# Side-chain replacements in an antibody Fv against a pentapeptide repeat protein

The site on this gammaproteobacterial pentapeptide repeat-containing protein mixes arginines and acidic residues with exposed aromatic and aliphatic side chains. A binder must cover the nonpolar surface without stranding charges away from water. All structures and binding outcomes below came from computation, and none from measurement.

Target sequence: SDLAGGDFRGLDLRLLDAARVDFSDAYFRGADLRGVDLREARLEGASLAHAQISGTYFPLRLAPDEIRMSVNFGTRLRYLPEP

Starting Fv: VH: EVKLEESGGGLVQPGGSMKLSCAASGFTFSRYPMDWVRQSPEKGLEWVAEIDTKPYNYAIHYAESVKGRFTVSRDDSKSSVYLQMNSLRAEDTGIYYCSGYVLDYWGQGTLVTVSA VL: QVVLTQSPGIMSASPGEKVTITCSASSSVDFVYWFQQKPGTSPKLWIYSTSDLASGVPARFRGSGSGTSYSLTISRMEAEDAATYYCQQVEEHPITFGGGTKLEIK

The two are predicted to dock like this:
């Protein structure tokens, strides 16, 4: 399936097994991601506008402020630069 | 209450220099990229420059029309962003706003007039 | 760079009329933002992420679109809606704005 650039807007994804899934540039506007483990997923460029993210685990390279901006304003997620 | 206040505009001759300042309050300034946007009757709104936050190494981007002439900088300890403008041209005339554009924060602007 | 073309450049609408302003992108983008500006004031974020109304924006406003075609719609024009509206993309640098649509009340 085409998961990079995928359209997941408004979906209930709480049962999603996201291990090693590529969600680069994906749209999660209004999606329910509560409790989902995304630590091994790729999310660069994804948008989280109005997604429900209580208890969601994010990759360490995504700064908390970057996630909050995406949830609040729909901005595309950017990974922190490599050391 | 969020406030952004630009200063430093005025009249300047072509080829001259000017430094604009923007002081921010009412939000955690260091968390957000900051931008300069200018406005003129001829070109409407035109993005000028952006400076990112410390975790992103203060990455900087410029509009092509100002590259090599303008320098954006920020001082997180003073909650301020600056725009150093050199080699000014008539087409640089306009109202200059500082903005956190994704966050709906705009100052009232400062007028820059480049005229002989 | 992504060029945003707004249409119309200027228009008038009577109170109660439906208004539609368009924003066409030269290449596909995922989101546009809309700003409202009245004379003598700075622009204000009006619609973010294509369809989400900013705080305090009346419900008669609606944003829609995808890809290269976006619009701002006012279901029933009111006098206070007379302003210039700009679309913006922030997906790629350089960040670009549309040329603006001046909306006047008849």
């Amino acid at each position: 399936s085409d998961l990079a650039g995928g359209d997941f807007r408004g979906l209930d994804l709480r049962l999603l097994d996201a291990a090693r899934v590529d969600f680069s540039d994906a749209y999660f506007r209004g999606a329910d991601l509560r409790g989902v483990d995304l630590r091994e997923a790729r999310l660069e460029g994804a948008s989280l506008a109005h997604a429900q993210i209580s208890g969601t685990y994010f990759p360490l390279r995504l700064a908390p402020d970057e996630i909050r901006m995406s949830v609040n304003f729909g901005t595309r997620l950017r990974y922190l630069p490599e050391p | 209450e969020v406030k952004l206040e630009e200063s430093g505009g005025g009249l300047v001759q072509p080829g001259g220099s000017m430094k604009l300042s923007c002081a921010a309050s009412g939000f955690t300034f260091s968390r957000y990229p900051m931008d300069w946007v200018r406005q003129s009757p001829e070109k409407g709104l035109e993005w000028v420059a952006e400076i990112d936050t410390k975790p992103y190494n203060y990455a900087i981007h410029y509009a092509e029309s100002v590259k090599g002439r303008f320098t954006v900088s920020r001082d997180d300890s003073k909650s301020s962003v600056y725009l150093q403008m050199n080699s000014l041209r008539a087409e640089d005339t306009g109202i200059y706003y500082c903005s956190g554009y994704v966050l709906d924060y705009w100052g009232q602007g400062t007028l820059v007039t480049v005229s002989a | 760079q992504v060029v945003l073309t707004q249409s119309p450049g200027i228009m008038s609408a009577s109170p109660g009329e439906k208004v539609t302003i368009t924003c066409s992108a030269s290449s596909s983008v995922d989101f546009v933002y809309w700003f409202q500006q009245k004379p003598g004031t700075s622009p204000k974020l009006w619609i973010y992420s294509t369809s989400d109304l900013a705080s305090g924006v009346p419900a008669r406003f609606r944003g829609s679109g995808s890809g290269t075609s976006y619009s701002l719609t006012i279901s029933r024009m009111e006098a206070e809606d007379a302003a210039t509206y700009y679309c913006q993309q922030v997906e790629e640098h350089p960040i670009t704005f549309g040329g603006g649509t001046k909306l006047e009340i008849k």

Numbering is sequential along each chain. Binder residues are marked VH or VL, and unmarked residues belong to the target. The starting Fv was the first working design.

## 1. VH D52L and VL E91D

The predicted outcome for VH D52L with VL E91D was a gain over the working design. VH L52 packed against R78 in place of a salt bridge, while VH E50 took up pairing with that arginine. The shorter VL D91 kept the salt bridge to R76. Both replacements were carried forward, their separate effects unresolved.

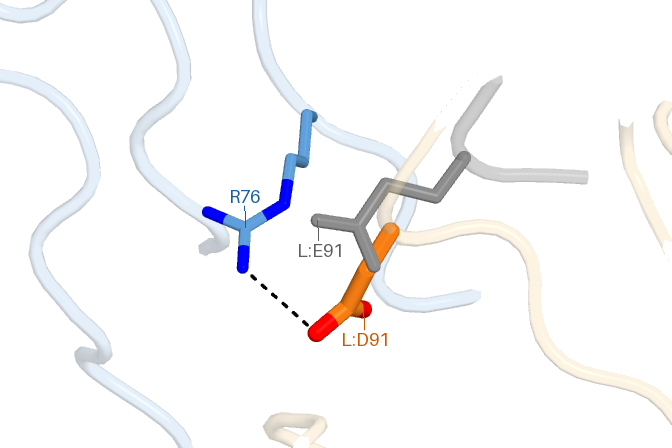
VL E91D beside target R76, with the old side chain gray, the new one orange and the target blue. In every panel, a dashed line is a polar contact in that particular model; some don't hold up in repeat predictions, and the text doesn't count them.

## 2. VL F31S and VL D52N

With VL F31S and VL D52N, the binder was predicted to fall far below the working design. VL F31 had rested against Y27, S47 and G74, and VL D52 had engaged R29 and H50. Lost bulk or charge could be responsible, but the variant could not be placed reliably.

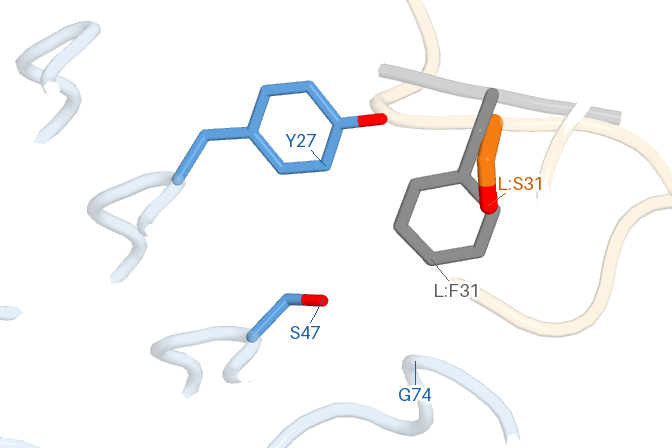
VL F31S overlaid on the earlier pose, with target Y27, S47 and G74.

## 3. VH L52E and VL D91I

Introduced together, VH L52E and VL D91I severely impaired modelled binding. No dependable complex emerged. Isoleucine could not preserve the salt bridge to R76, and glutamate put a charge where leucine had packed against R78, so either may have contributed.

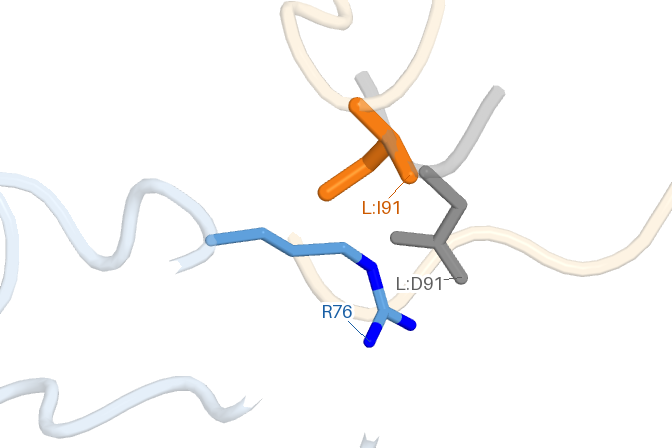
VL D91I beside target R76.

## 4. VH E50P, VL Y48Q and VL D52P

The variant combining VH E50P, VL Y48Q and VL D52P was predicted to be strongly affinity-lowering. It removed the acidic partners of R78 and R29 and a tyrosine contacting H50. The prolines may also have distorted the backbone, although the bound geometry was uncertain.

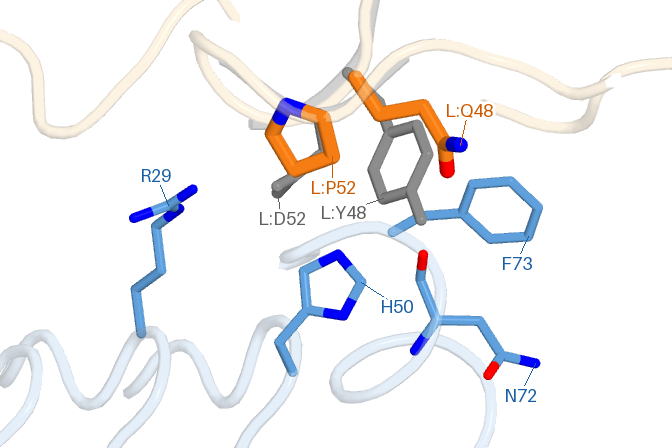
VL Y48Q and VL D52P overlaid on the earlier pose, with target R29, H50, N72 and F73.

## 5. VL Y48G and VL S51V

For VL Y48G with VL S51V, the computed result was a loss. VL Y48 had hydrogen-bonded to H50, and VL S51 to R29. Removing their hydroxyls was a plausible cause, though no reliable structure showed the new contacts.

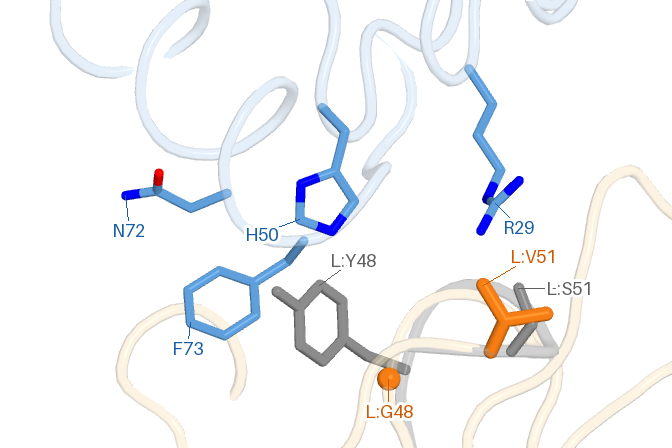
VL Y48G and VL S51V overlaid on the earlier pose, with target R29, H50, N72 and F73.

## 6. VL A54K

With VL A54K, the binder was predicted to perform like the working design. Neither side chain contacted the target consistently, which probably explained the tolerance for added charge. The replacement was not kept.

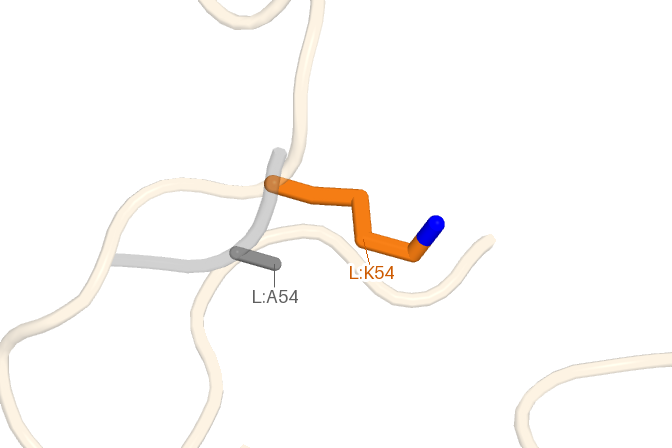
VL A54K, with no target residue near enough to draw.

## 7. VH P33Y and VH Y56L

Swapping in VH P33Y and VH Y56L sharply weakened predicted binding. VH P33 had touched M69, while VH Y56 had lain against R78 and L80 and hydrogen-bonded to the R78 backbone. Crowding near M69 or loss of that tyrosine could account for the result, but the new pose was unresolved.

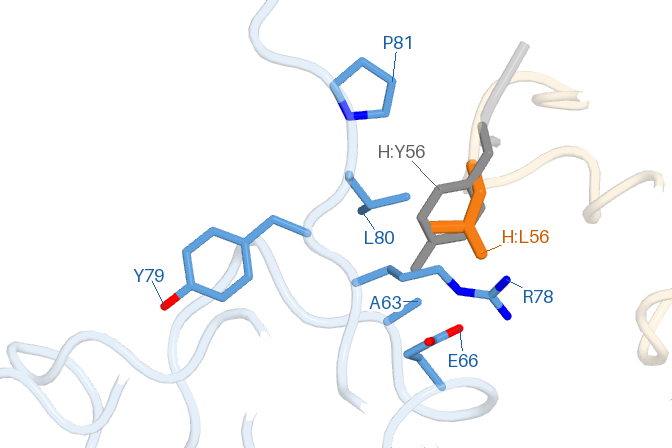
VH Y56L overlaid on the earlier pose, with target E66, R78, Y79 and L80.

## 8. VL F31L

VL F31L was predicted to be strongly affinity-enhancing. Phenylalanine had packed against Y27, S47 and G74, whereas leucine only grazed R29, A49, F73 and G74. Meanwhile, VL D30 exchanged its salt bridge with R76 for bridges to R9 and R29, and VL S49 met H50. The benefit therefore seemed indirect, with the smaller side chain letting its neighbours settle differently. This became the working design.

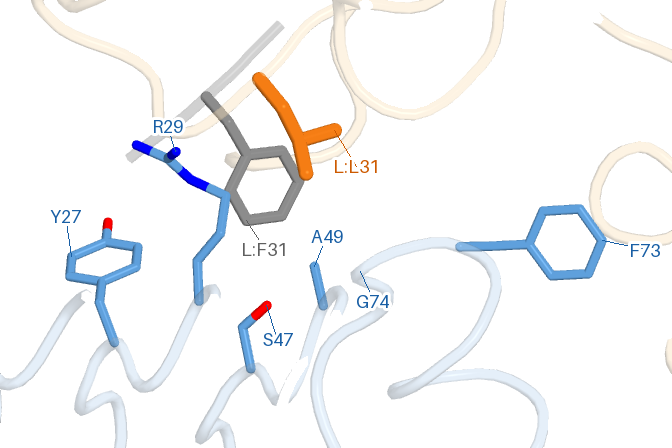
VL F31L among target Y27, R29, S47, A49, F73 and G74.

## 9. VH Y32P, VL L31F and VL Y48F

The modelled outcome for VH Y32P, VL L31F and VL Y48F was a large loss. Proline gave up a hydrogen bond to R68. The phenylalanines added packing, VL F31 around S47 and VL F48 on F73, but VL D30 lost its salt bridge to R29. Undoing the favorable leucine probably contributed.

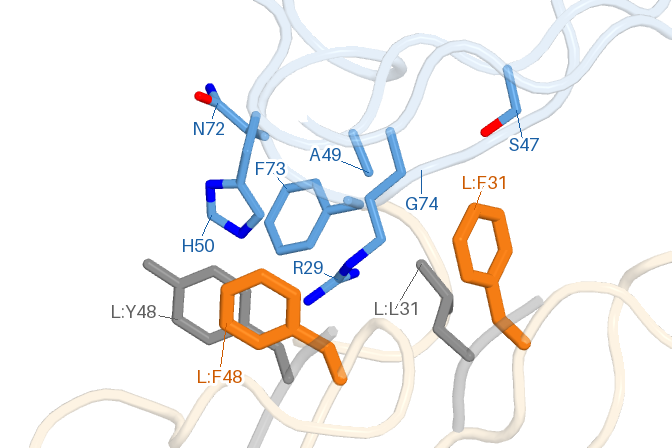
VL L31F and VL Y48F near target R29, S47, H50 and F73.

## 10. VH Y56R

Carrying VH Y56R, the binder greatly underperformed the working design in the predictions. Tyrosine had lain along R78, Y79 and L80 and hydrogen-bonded to the R78 backbone. A flexible cation presumably suited that surface poorly, although no trustworthy pose was obtained.

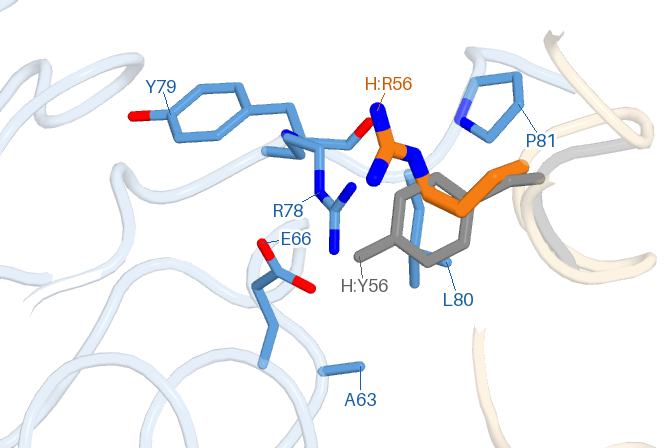
VH Y56R overlaid on the earlier pose, with target E66, R78, Y79 and L80.

## 11. VL D30I

Placed in the working design, VL D30I greatly reduced computed binding. Aspartate had paired with R9 and R29 and touched Y27, while isoleucine lay against D25 instead. Contacts gained elsewhere apparently could not offset the lost charge pairing.

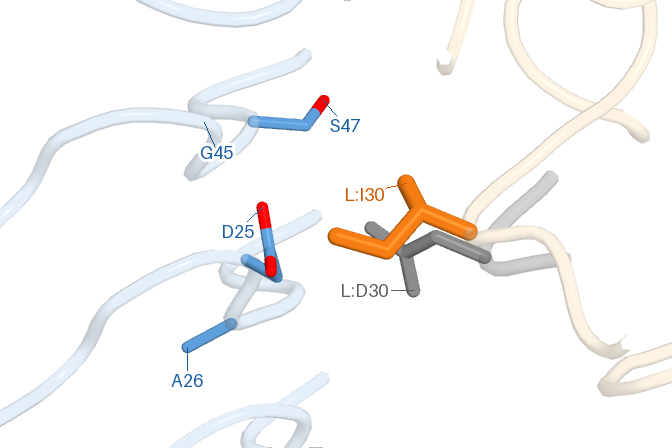
VL D30I with target D25, A26, G45 and S47, the old binder overlaid on the new pose.

## 12. VL D91T

VL D91T was predicted to lower affinity sharply. Threonine retained a backbone hydrogen bond to R76 but lost the salt bridge, along with the hydrogen bond and packing to Y27. This suggested that the carboxylate itself mattered.

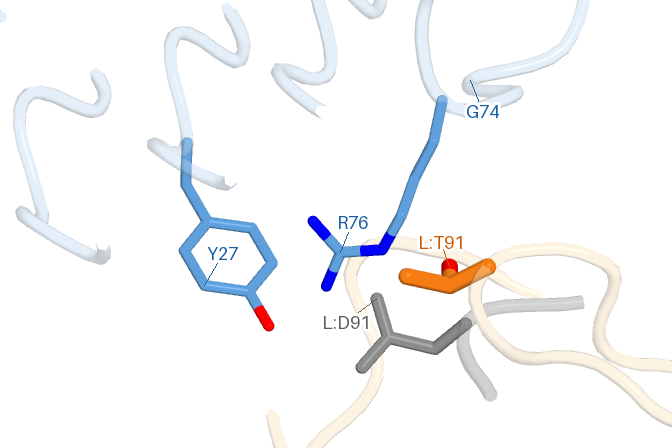
VL D91T with target Y27, G74 and R76.

## 13. VL S49I

For VL S49I, the predicted result was a gain. Serine had touched only H50, whereas isoleucine spanned A49, H50 and F73, probably burying more nonpolar surface. The replacement was carried forward.

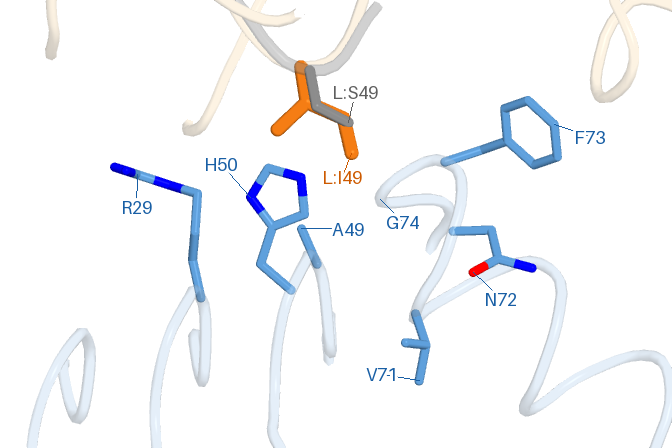
VL S49I near target R29, A49, H50 and F73.

## 14. VL D30N and VL L31I

With VL D30N and VL L31I, modelled binding fell far short of the working design. Asparagine kept the Y27 packing and hydrogen-bonded to S47, but the salt bridges to R9 and R29 disappeared. VL I31 packed against R29 and G74. Lost charge was a likely cause, as with VL D30I, though it was not isolated here.

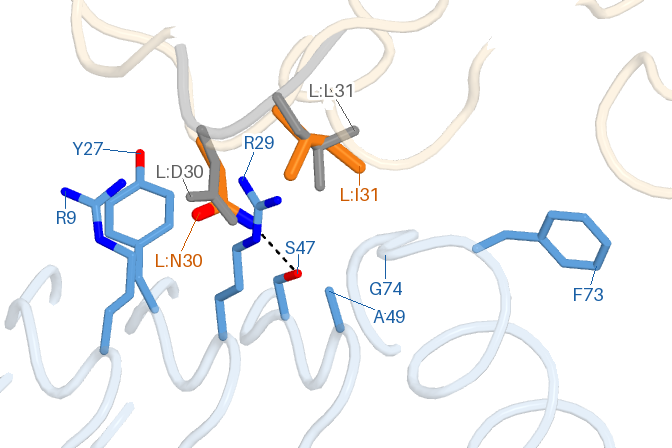
VL D30N and VL L31I near target R9, Y27, R29, S47 and G74.

## 15. VH N57D, VL V32I and VL V90I

Together, VH N57D, VL V32I and VL V90I boosted predicted binding. VL I90 reached T75, where valine had made no steady contact. VH D57 only brushed P81, as asparagine had, and VL position 32 still had no consistent contact. The added packing may have helped, but no single replacement could be credited. All were retained.

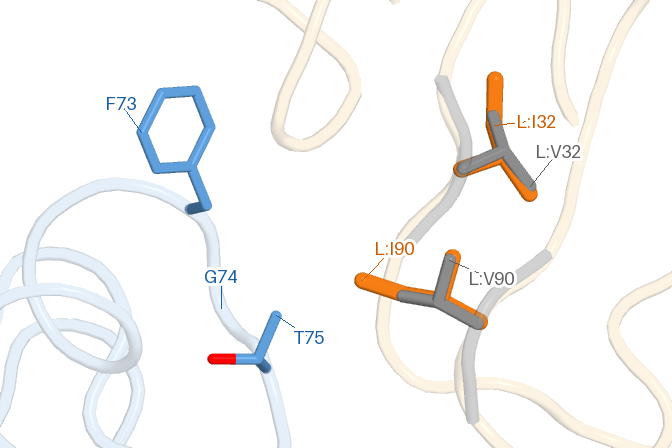
VL V90I and VL V32I with target F73, G74 and T75.

## 16. VL D30W and VL Y33M

The variant with VL D30W and VL Y33M was computed to be affinity-lowering. Tryptophan traded the salt bridges to R9 and R29 for contacts with D7 and the D25 backbone, while staying against Y27. Methionine still touched F73 but lacked tyrosine's hydrogen bond to its backbone. Either polar loss may have mattered.

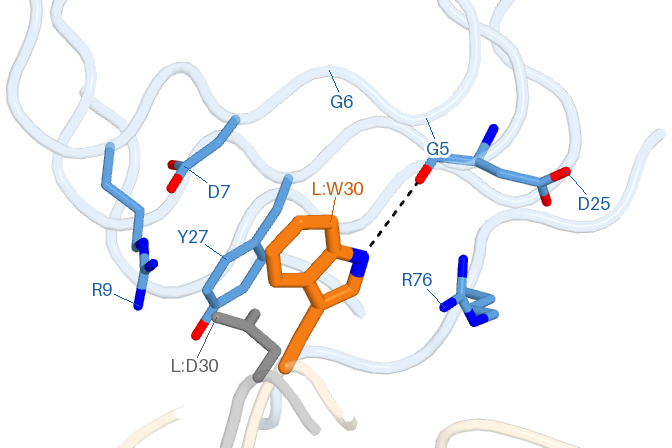
VL D30W near target D7, R9, D25 and Y27.

## 17. VH Y56R

The predicted outcome for VH Y56R, now in the updated working design, was a large loss. Arginine formed a salt bridge with E66 and still touched R78, but gave up the backbone hydrogen bond and the packing against Y79 and L80. The new ion pair appeared to be a poor substitute.

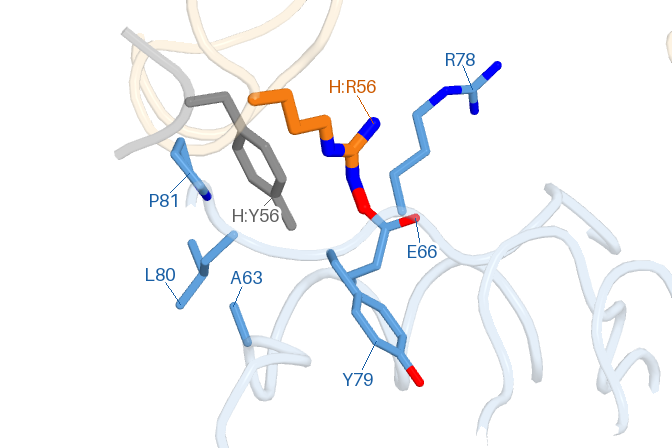
VH Y56R with target E66, R78, Y79 and L80.

## The final design

The best design was variant 15, predicted to bind far better than the starting Fv. It carried D52L and N57D in VH, and F31L, V32I, S49I, V90I and E91D in VL.

Final Fv: VH: EVKLEESGGGLVQPGGSMKLSCAASGFTFSRYPMDWVRQSPEKGLEWVAEILTKPYDYAIHYAESVKGRFTVSRDDSKSSVYLQMNSLRAEDTGIYYCSGYVLDYWGQGTLVTVSA VL: QVVLTQSPGIMSASPGEKVTITCSASSSVDLIYWFQQKPGTSPKLWIYITSDLASGVPARFRGSGSGTSYSLTISRMEAEDAATYYCQQIDEHPITFGGGTKLEIK

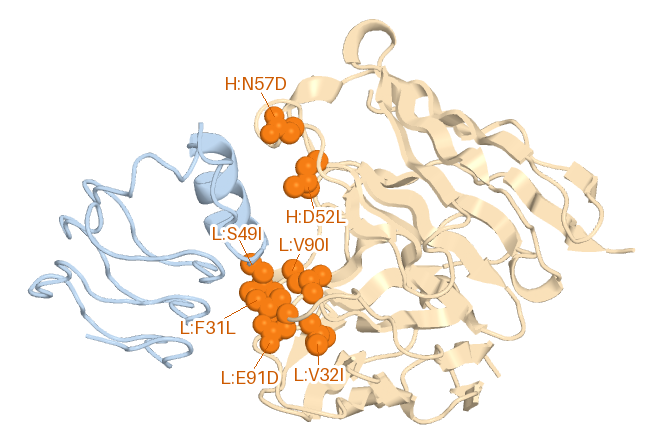
The final complex, with the target pale blue, the binder pale orange and side chains that differ from the start as orange spheres.

## What the target wants from a binder

The predictions favored carboxylates facing the target's arginines: VL D30 at R9 and R29, VL D91 at R76 and, on less direct evidence, VH E50 at R78. They also favored tyrosine at VH 56 and probably VL 33, each combining ring packing with a hydrogen bond to the target backbone.

Nonpolar contacts completed the modelled interface. VL I49, VH Y101 and VH V102 gathered around F73, with VL I90 against T75 and VH L52 against R78. The preferred size depended on position, with isoleucine better than serine at VL 49 but leucine better than phenylalanine at VL 31.

The predictions argued against neutralizing VL D30 or VL D91 and against arginine at VH 56, even when the replacement made new contacts of its own.